# Side-chain swaps in a minibinder against methylated-DNA–protein-cysteine methyltransferase

Target, a DNA repair methyltransferase from the Terrabacteria group: MDYLATIDSPVGSVTVASDGEAIVGLWLEGQKHFEATLEAAEDHPDLPVLVEARAWLERYFAGDDPGALPPVNPRGTAFQQRVWALLAEIPYGQLTTYGWIARRIEEQTGTRTSARAVGSAVGRNPISIILPCHRVVGSTGSLTGYAGGLDKKIALLGIEGIDVDALSMPKKDVAL

Starting minibinder, 64 residues: SSYFNRLSPEDQEAYKKLNEYIVQMMQTEDEKEYERIENEALELAKKYGFAQSKEDLERMIYGN

Structure prediction before any mutation:
């Protein structure tokens, strides 16, 4: 049984899902493959982890660094979970690239990893915003590939104080 | 991106449509379906001058 809360936001309605102990999903209104990993679900907005997620999102949308993530338990393959764990490490207001993530996985596992394989995992991130796939760009500054759409990605980066116009500066995509 | 903001309104709409193809590519597991969507994305990208080949398209997305 999964549990749901719906939260209004500057980027539309947000649906957050929990397995009872951790966040398993977050989807933006209109996002393709909405709720794809969700099991039988009911509204339970006062569930403690969903209350925590709502408070976290309220700080985020107020333009503050919201701090430590709520507990997460994204459902996916071992490779997907490795990519998503690296997403969780991207600091607020900072960007990384698909290639950097691929190199990091190679360092951790010894297994050759392509930017395309990382892109596939990033594109299937079931916990938008909290696992910050919107902070992943192409090494030339490309914003394409965000499941919530280009406009929402630009809005999220703007909330974090990232100047998306500065991304036209080639070779400035760095993970810190 | 600043590239996006300097595009004409028509080119901006095409770039958003290209993003939708790219999202579909990232989310499909079937290699034949991936290639089919990639070919459609490439046709759009060629028409508007965003990319000229599959290698160009991949470089545009990931920057490899």
């Amino acid at each position: 049984m999964d549990y749901l809360a719906t939260i209004d936001s500057p980027v539309g309605s947000v649906t957050v899902a929990s397995d009872g102990e951790a966040i398993v999903g977050l989807w933006l209104e209109g996002q393709k493959h909405f709720e794809a990993t969700l099991e039988a679900a009911e509204d339970h907005p006062d569930l403690p982890v969903l209350v925590e997620a709502r408070a976290w999102l309220e700080r985020y949308f107020a333009g503050d660094d919201p701090g430590a993530l709520p507990p997460v338990n994204p459902r996916g393959t071992a490779f997907q979970q490795r990519v998503w764990a690296l997403l969780a490490e991207i600091p607020y207001g900072q960007l990384t690239t698909y290639g950097w993530i691929a190199r990091r996985i190679e360092e951790q596992t010894g297994t050759r990893t392509s930017a395309r394989a990382v892109g596939s995992a990033v594109g299937r991130n079931p916990i938008s915003i909290i696992l910050p796939c919107h902070r992943v760009v192409g090494s030339t500054g490309s914003l394409t590939g965000y499941a919530g759409g280009l406009d929402k990605k630009i809005a999220l980066l703007g909330i974090e104080g990232i100047d998306v116009d500065a991304l036209s500066m080639p070779k400035k995509d760095v993970a810190l | 991106s600043s590239y996006f903001n300097r595009l004409s309104p028509e080119d901006q709409e095409a770039y958003k449509k290209l993003n939708e193809y790219i999202v579909q590519m990232m989310q499909t597991e079937d290699e034949k379906e991936y290639e089919r969507i990639e070919n459609e994305a490439l046709e759009l990208a060629k028409k508007y001058g965003f990319a000229q080949s599959k290698e160009d398209l991949e470089r545009m997305i990931y920057g490899n």

The site centered on the target's Gly138–Gly149 loop and a neighboring helix bearing Ala115, Arg116, Gly119, Gly123 and Arg124. Around these lay the target's Lys32, His33, Tyr98, Leu150, Asp151 and Val164–Lys172 stretch. The binder laid its first helix across the site, with further contacts from its other two helices and its loops.

All structures and outcomes here are a model's predictions, plausible but not checked by experiment. Each trial modified the parent sequence, meaning the best design up to that point.

## Trial 1: V23S/Q24M

In the binder's first helix, Val23 rested against target Gly145, Tyr146 and Ala147, while Gln24 had no lasting contact. The variant was a far poorer predicted binder. Ser23 hydrogen-bonded to the target's Tyr146 backbone, but this probably did not repay the lost nonpolar packing.

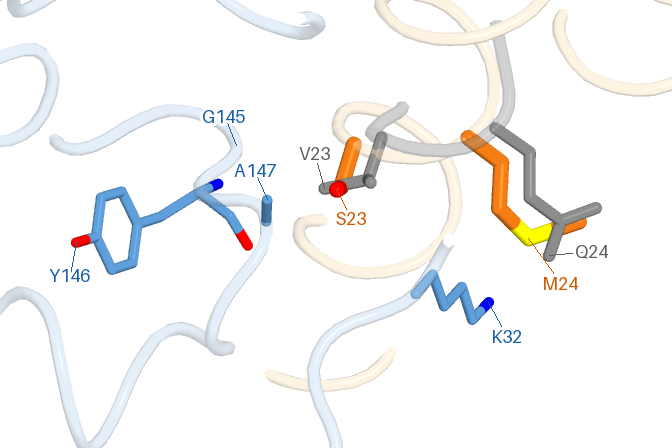
V23S/Q24M, with old side chains in gray, new ones in orange, and target Lys32, Gly145, Tyr146 and Ala147 in blue. Throughout, dashed lines are the polar contacts of just the one model drawn; the discussion ignores those that don't recur across predictions.

## Trial 2: K16Q/Q27L/Y62R

Binder Lys16 formed a salt bridge with target Asp151, and Gln27 hydrogen-bonded to target His33 and Gly123. Tyr62, in the third helix, covered target Tyr98, Ala115, Arg116 and Gly119. These swaps came out far behind in the prediction. Arg62 packed against Ala115 alone, Leu27 lacked side-chain hydrogen bonds, and Gln16 replaced the salt bridge with neutral bonds. Any of these losses could have mattered.

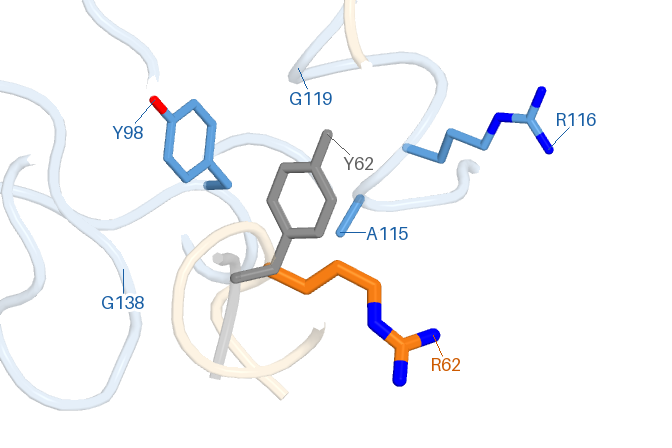
Y62R beside target Tyr98, Ala115, Arg116 and Gly119.

## Trial 3: I22V/E29A

Ile22 of the first helix touched target Thr144, and Glu29, in the following loop, formed a salt bridge with target Arg124. The pair came out ahead in the prediction and entered the parent sequence. Val22 reached both Thr144 and Gly145 on the target, while Ala29 gave up the bridge. The smaller valine may have let the helix settle against the target loop, although neither swap was tried alone.

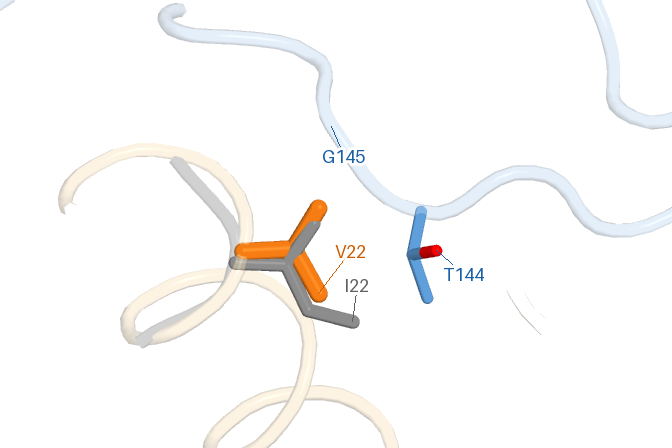
I22V beside target Thr144 and Gly145.

## Trial 4: Y15M/M26F/Y48R

Binder Tyr15 hydrogen-bonded to target Ser142 and Leu143 and lay against Thr144, Leu150 and Met169. Binder Met26 sat among target Tyr98, Gly119, Gly123 and Gly145, and binder Tyr48 grazed target Lys172. A much poorer predicted binder resulted. Met15 hardly reached the target, Phe26 lost contact with Gly123, and Arg48 brought a positive charge near Lys172, so lost packing and repulsion may both have contributed.

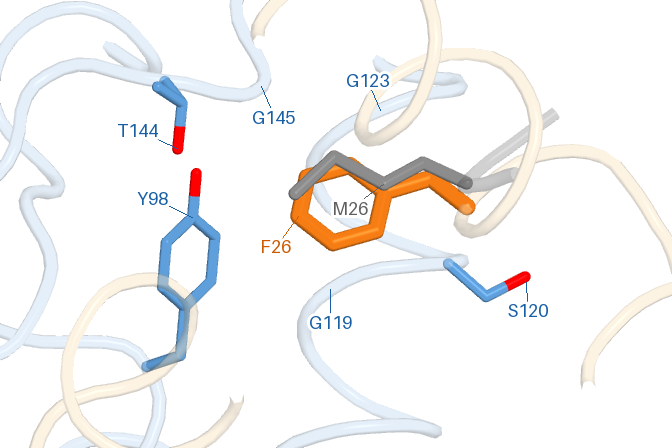
M26F among target Tyr98, Gly119, Gly123 and Gly145.

## Trial 5: F4L/Y15M/Y62K

Three binder aromatics were replaced: Phe4, which touched target Leu150 and Ile154; Tyr15, on the target's central loop; and Tyr62, beside target Tyr98 and Arg116. The prediction put this variant far behind. It could not be placed reliably on the target, so lost ring packing is only a plausible explanation.

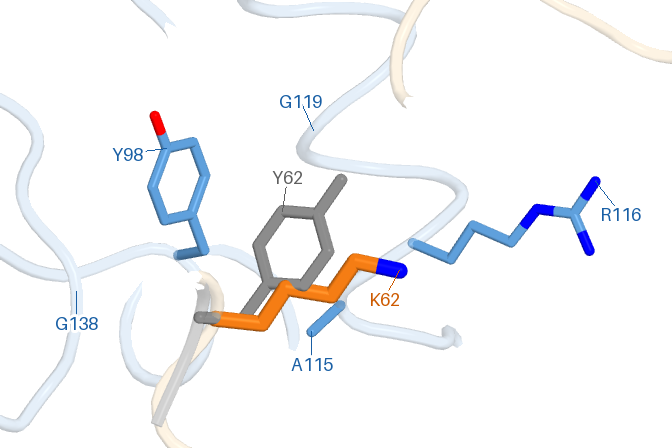
Y62K with target Tyr98, Ala115, Arg116 and Gly119.

## Trial 6: S2P/Y62S

Near the binder's N terminus, Ser2 touched target Asp165, while binder Tyr62 occupied its patch by target Tyr98. This was a far poorer predicted binder, with no dependable bound arrangement. Serine probably could not cover the surface that the ring had, though proline may also have disturbed the terminal loop.

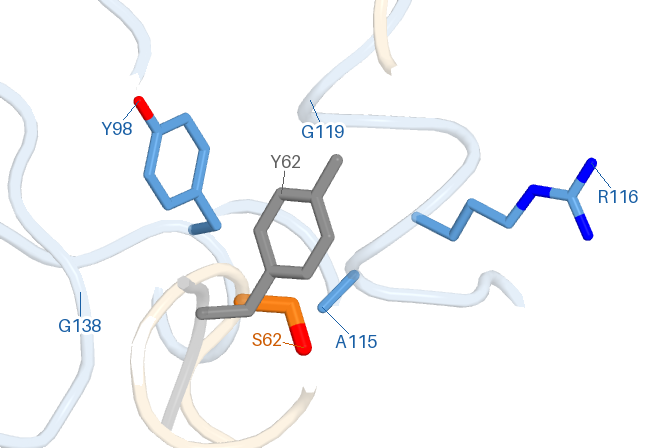
Y62S with target Tyr98, Ala115, Arg116 and Gly119.

## Trial 7: F50M/M60I

Binder loop residue Phe50 skimmed target Pro170 and Lys171. Met60, in the third helix, touched Pro170 and bonded through its backbone to target Ser142. The variant came out about level in the prediction, and the parent sequence was retained. Both new side chains lay against Pro170, suggesting some tolerance for nonpolar exchanges, although binder Tyr15 lost contacts.

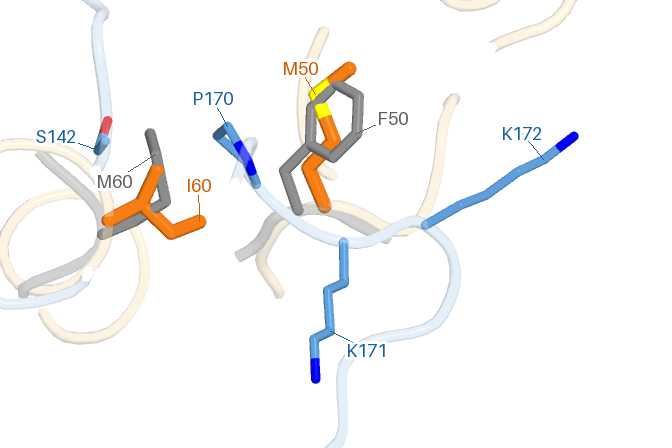
F50M/M60I near target Ser142, Pro170 and Lys171.

## Trial 8: R6K/L7Y/Y48H

Arg6 and Leu7, in the binder's opening loop, and Tyr48, in its second helix, only brushed target Asp165, Met169 and Lys172, respectively. The swaps gave a better predicted binder and were carried forward. Lys6 hydrogen-bonded to the target backbone at Asp165 and Leu167, as Tyr7 did at target Met169. The His48 backbone bonded to target Lys171, and binder Tyr3 gained packing against target Leu143, Ile154 and Val164. Together, the swaps seem to have secured the target's C-terminal stretch.

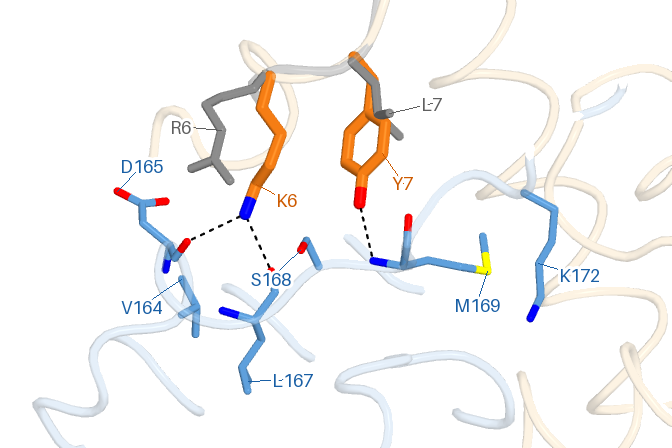
R6K/L7Y near target Asp165, Leu167, Ser168 and Met169.

## Trial 9: M26K/Y62F

Binder Met26 and Tyr62 shared the surface around target Tyr98 and Gly119. Their replacement fell far behind in the prediction. Phe62 preserved the ring packing but lost a backbone bond to target Ser139. Lys26 kept methionine's contacts and added hydrogen bonds to target Tyr98 and Gly145. Burying its charge may have cost more than those bonds returned.

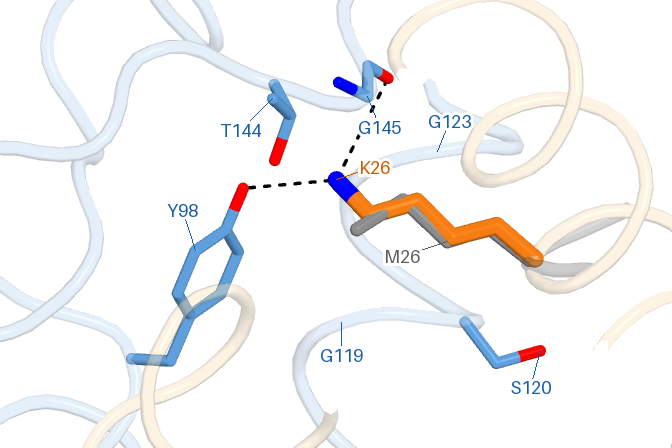
M26K among target Tyr98, Gly119, Gly123 and Gly145.

## Trial 10: A29V/F50K/D56T

Binder Phe50 now rested on target Met169 and Lys171, while binder Ala29 and Asp56 lightly touched target Arg124 and Lys172, respectively. The result was a much poorer predicted binder. Val29 stayed marginal, and neither Lys50 nor Thr56 held a contact. Losing the ring and making the binder more positive near two target lysines were plausible causes.

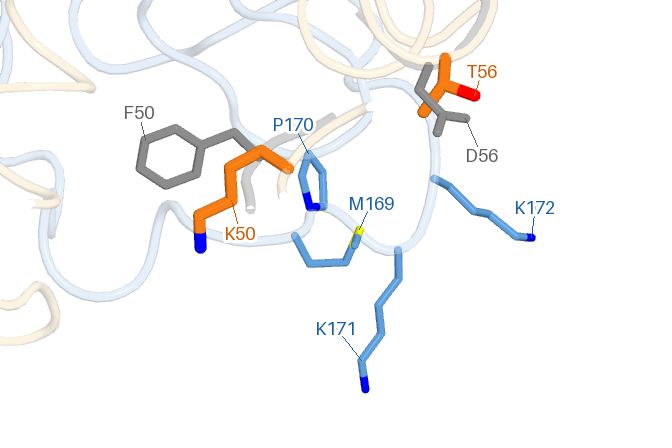
F50K/D56T near target Met169, Pro170, Lys171 and Lys172.

## Trial 11: V23G/Q27D/F50V

Binder Val23 lay against target Lys32 and Gly145–Ala147, Gln27 bonded to target His33 and Gly123, and Phe50 met target Met169 and Lys171. In the prediction, the combination finished far behind. Gly23 lost the loop packing, and Val50 retained only Met169. Asp27 gained a salt bridge to Lys32 but lost the Gly123 bond. Glycine may also have loosened the helix.

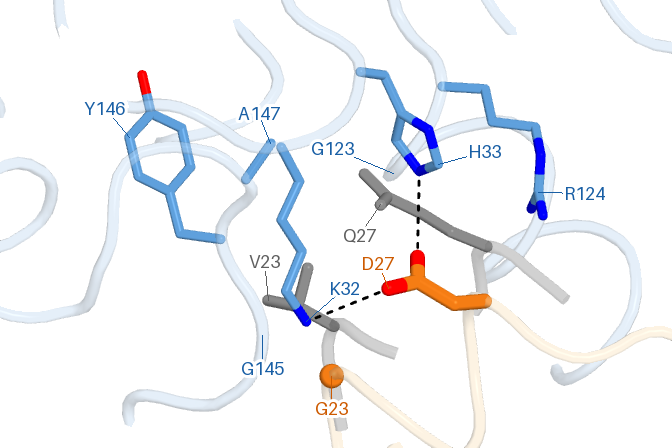
V23G/Q27D near target Lys32, His33, Gly123 and Tyr146.

## Trial 12: K16R/N39D/E58Q

Binder Lys16 paired with target Asp151, Asn39 in the second helix had no persistent partner, and Glu58 in the third grazed target Arg116. This better predicted binder became the parent sequence. Arg16 kept the salt bridge, and Asp39 and Gln58 added no contacts. Elsewhere, the binder both gained and lost packing around target Met169, so the contacts do not clearly explain the improvement.

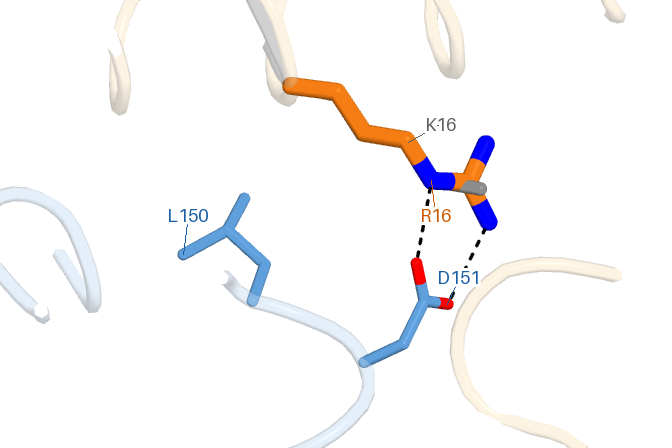
K16R beside target Leu150 and Asp151.

## Trial 13: R16K/V22L/H48Y

Binder Arg16 paired with target Asp151, Val22 touched target Thr144 and Gly145, and the His48 backbone bonded to target Lys171. These swaps, two of them reversions, came out far behind in the prediction. Lys16 held the bridge, but Leu22 lost Gly145 and Tyr48 lost the Lys171 bond. This fit a preference for valine at 22 and histidine at 48 without isolating either.

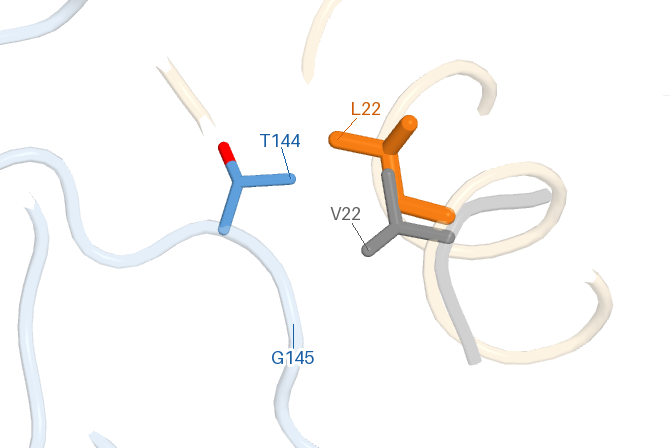
V22L beside target Thr144 and Gly145.

## Trial 14: Q58N/M60S

In the binder's third helix, Gln58 skimmed target Arg116 and Met60 leaned on target Pro170. Shortening both made a poorer predicted binder. Asn58 lost contact, while Ser60 kept a backbone bond to target Thr140 and touched Met169 instead of Pro170. Reduced nonpolar cover of the proline may explain the decline.

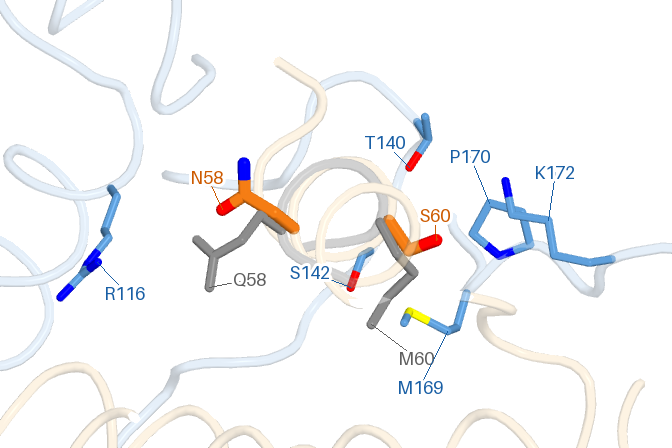
Q58N/M60S near target Arg116, Thr140, Met169 and Pro170.

## Trial 15: D11E/Y34T/I61R

Binder Asp11 touched target Met169 and paired with Lys171. Binder Tyr34 packed and hydrogen-bonded with target Arg116, and Ile61 sat loosely near target Tyr98 and Thr144. The prediction left this variant far behind. Arg61 hydrogen-bonded to Tyr98 and Thr144, but Glu11 and Thr34 disengaged, and binder Glu31 lost its salt bridge to Arg116. Those losses apparently outweighed the new bonds.

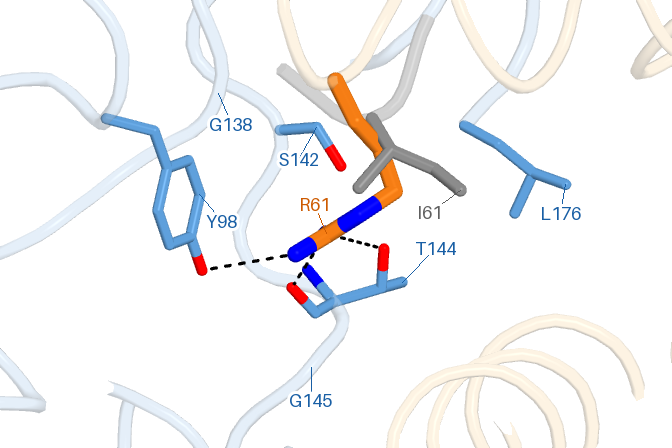
I61R near target Tyr98, Gly138, Ser142 and Thr144.

## Trial 16: Q27N/F50Y/Y62E

Binder Gln27 contacted target His33, Gly123 and Arg124, Phe50 lay along target Met169–Lys171, and Tyr62 covered the patch at target Tyr98. The variant was a far poorer predicted binder. Its position on the target was too uncertain to interpret, though losing the ring at 62 was again a possible cause.

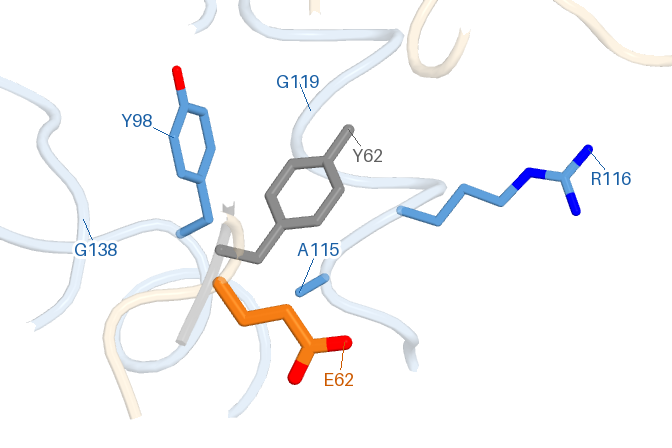
Y62E with target Tyr98, Ala115, Arg116 and Gly119.

## The final design: R6K/L7Y/K16R/I22V/E29A/N39D/Y48H/E58Q

The best design combined the swaps of trials 3, 8 and 12 and was a far better predicted binder than the start, with a confidently modelled interface.

Final sequence: SSYFNKYSPEDQEAYRKLNEYVVQMMQTADEKEYERIEDEALELAKKHGFAQSKEDLQRMIYGN

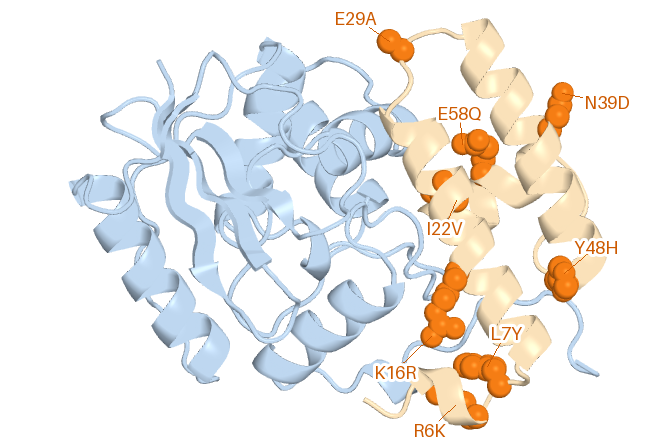
The final complex, with the target pale blue, the binder pale orange and side chains that differ from the start as orange spheres.

## What the predictions favor for this target

Because swaps always came in groups, the preferences at single positions are inferences. The predictions favor a first helix fitted closely to the target's glycine-rich surface, with compact valines at binder positions 22 and 23 and a flexible, uncharged methionine at 26. Around them, binder Tyr15, Asn19 and Gln27 supply hydrogen bonds to the target backbone, and a positive residue at 16 pairs with target Asp151.

On one flank, they favor an aromatic ring at binder position 62 against target Tyr98, with binder Glu31 and Tyr34 holding target Arg116. On the other, the target's C-terminal stretch suits binder Tyr3, Lys6, Tyr7, Asp11 and His48, along with nonpolar side chains at 50 and 60.

The changes to avoid are those seen in poorer predicted binders: removing the ring at 15, 34 or 62, enlarging 22, shrinking 23, replacing Gln27, putting a charge or ring at 26, and adding positive charge near target Lys171 and Lys172. New hydrogen bonds and salt bridges did not rescue variants that gave up central packing.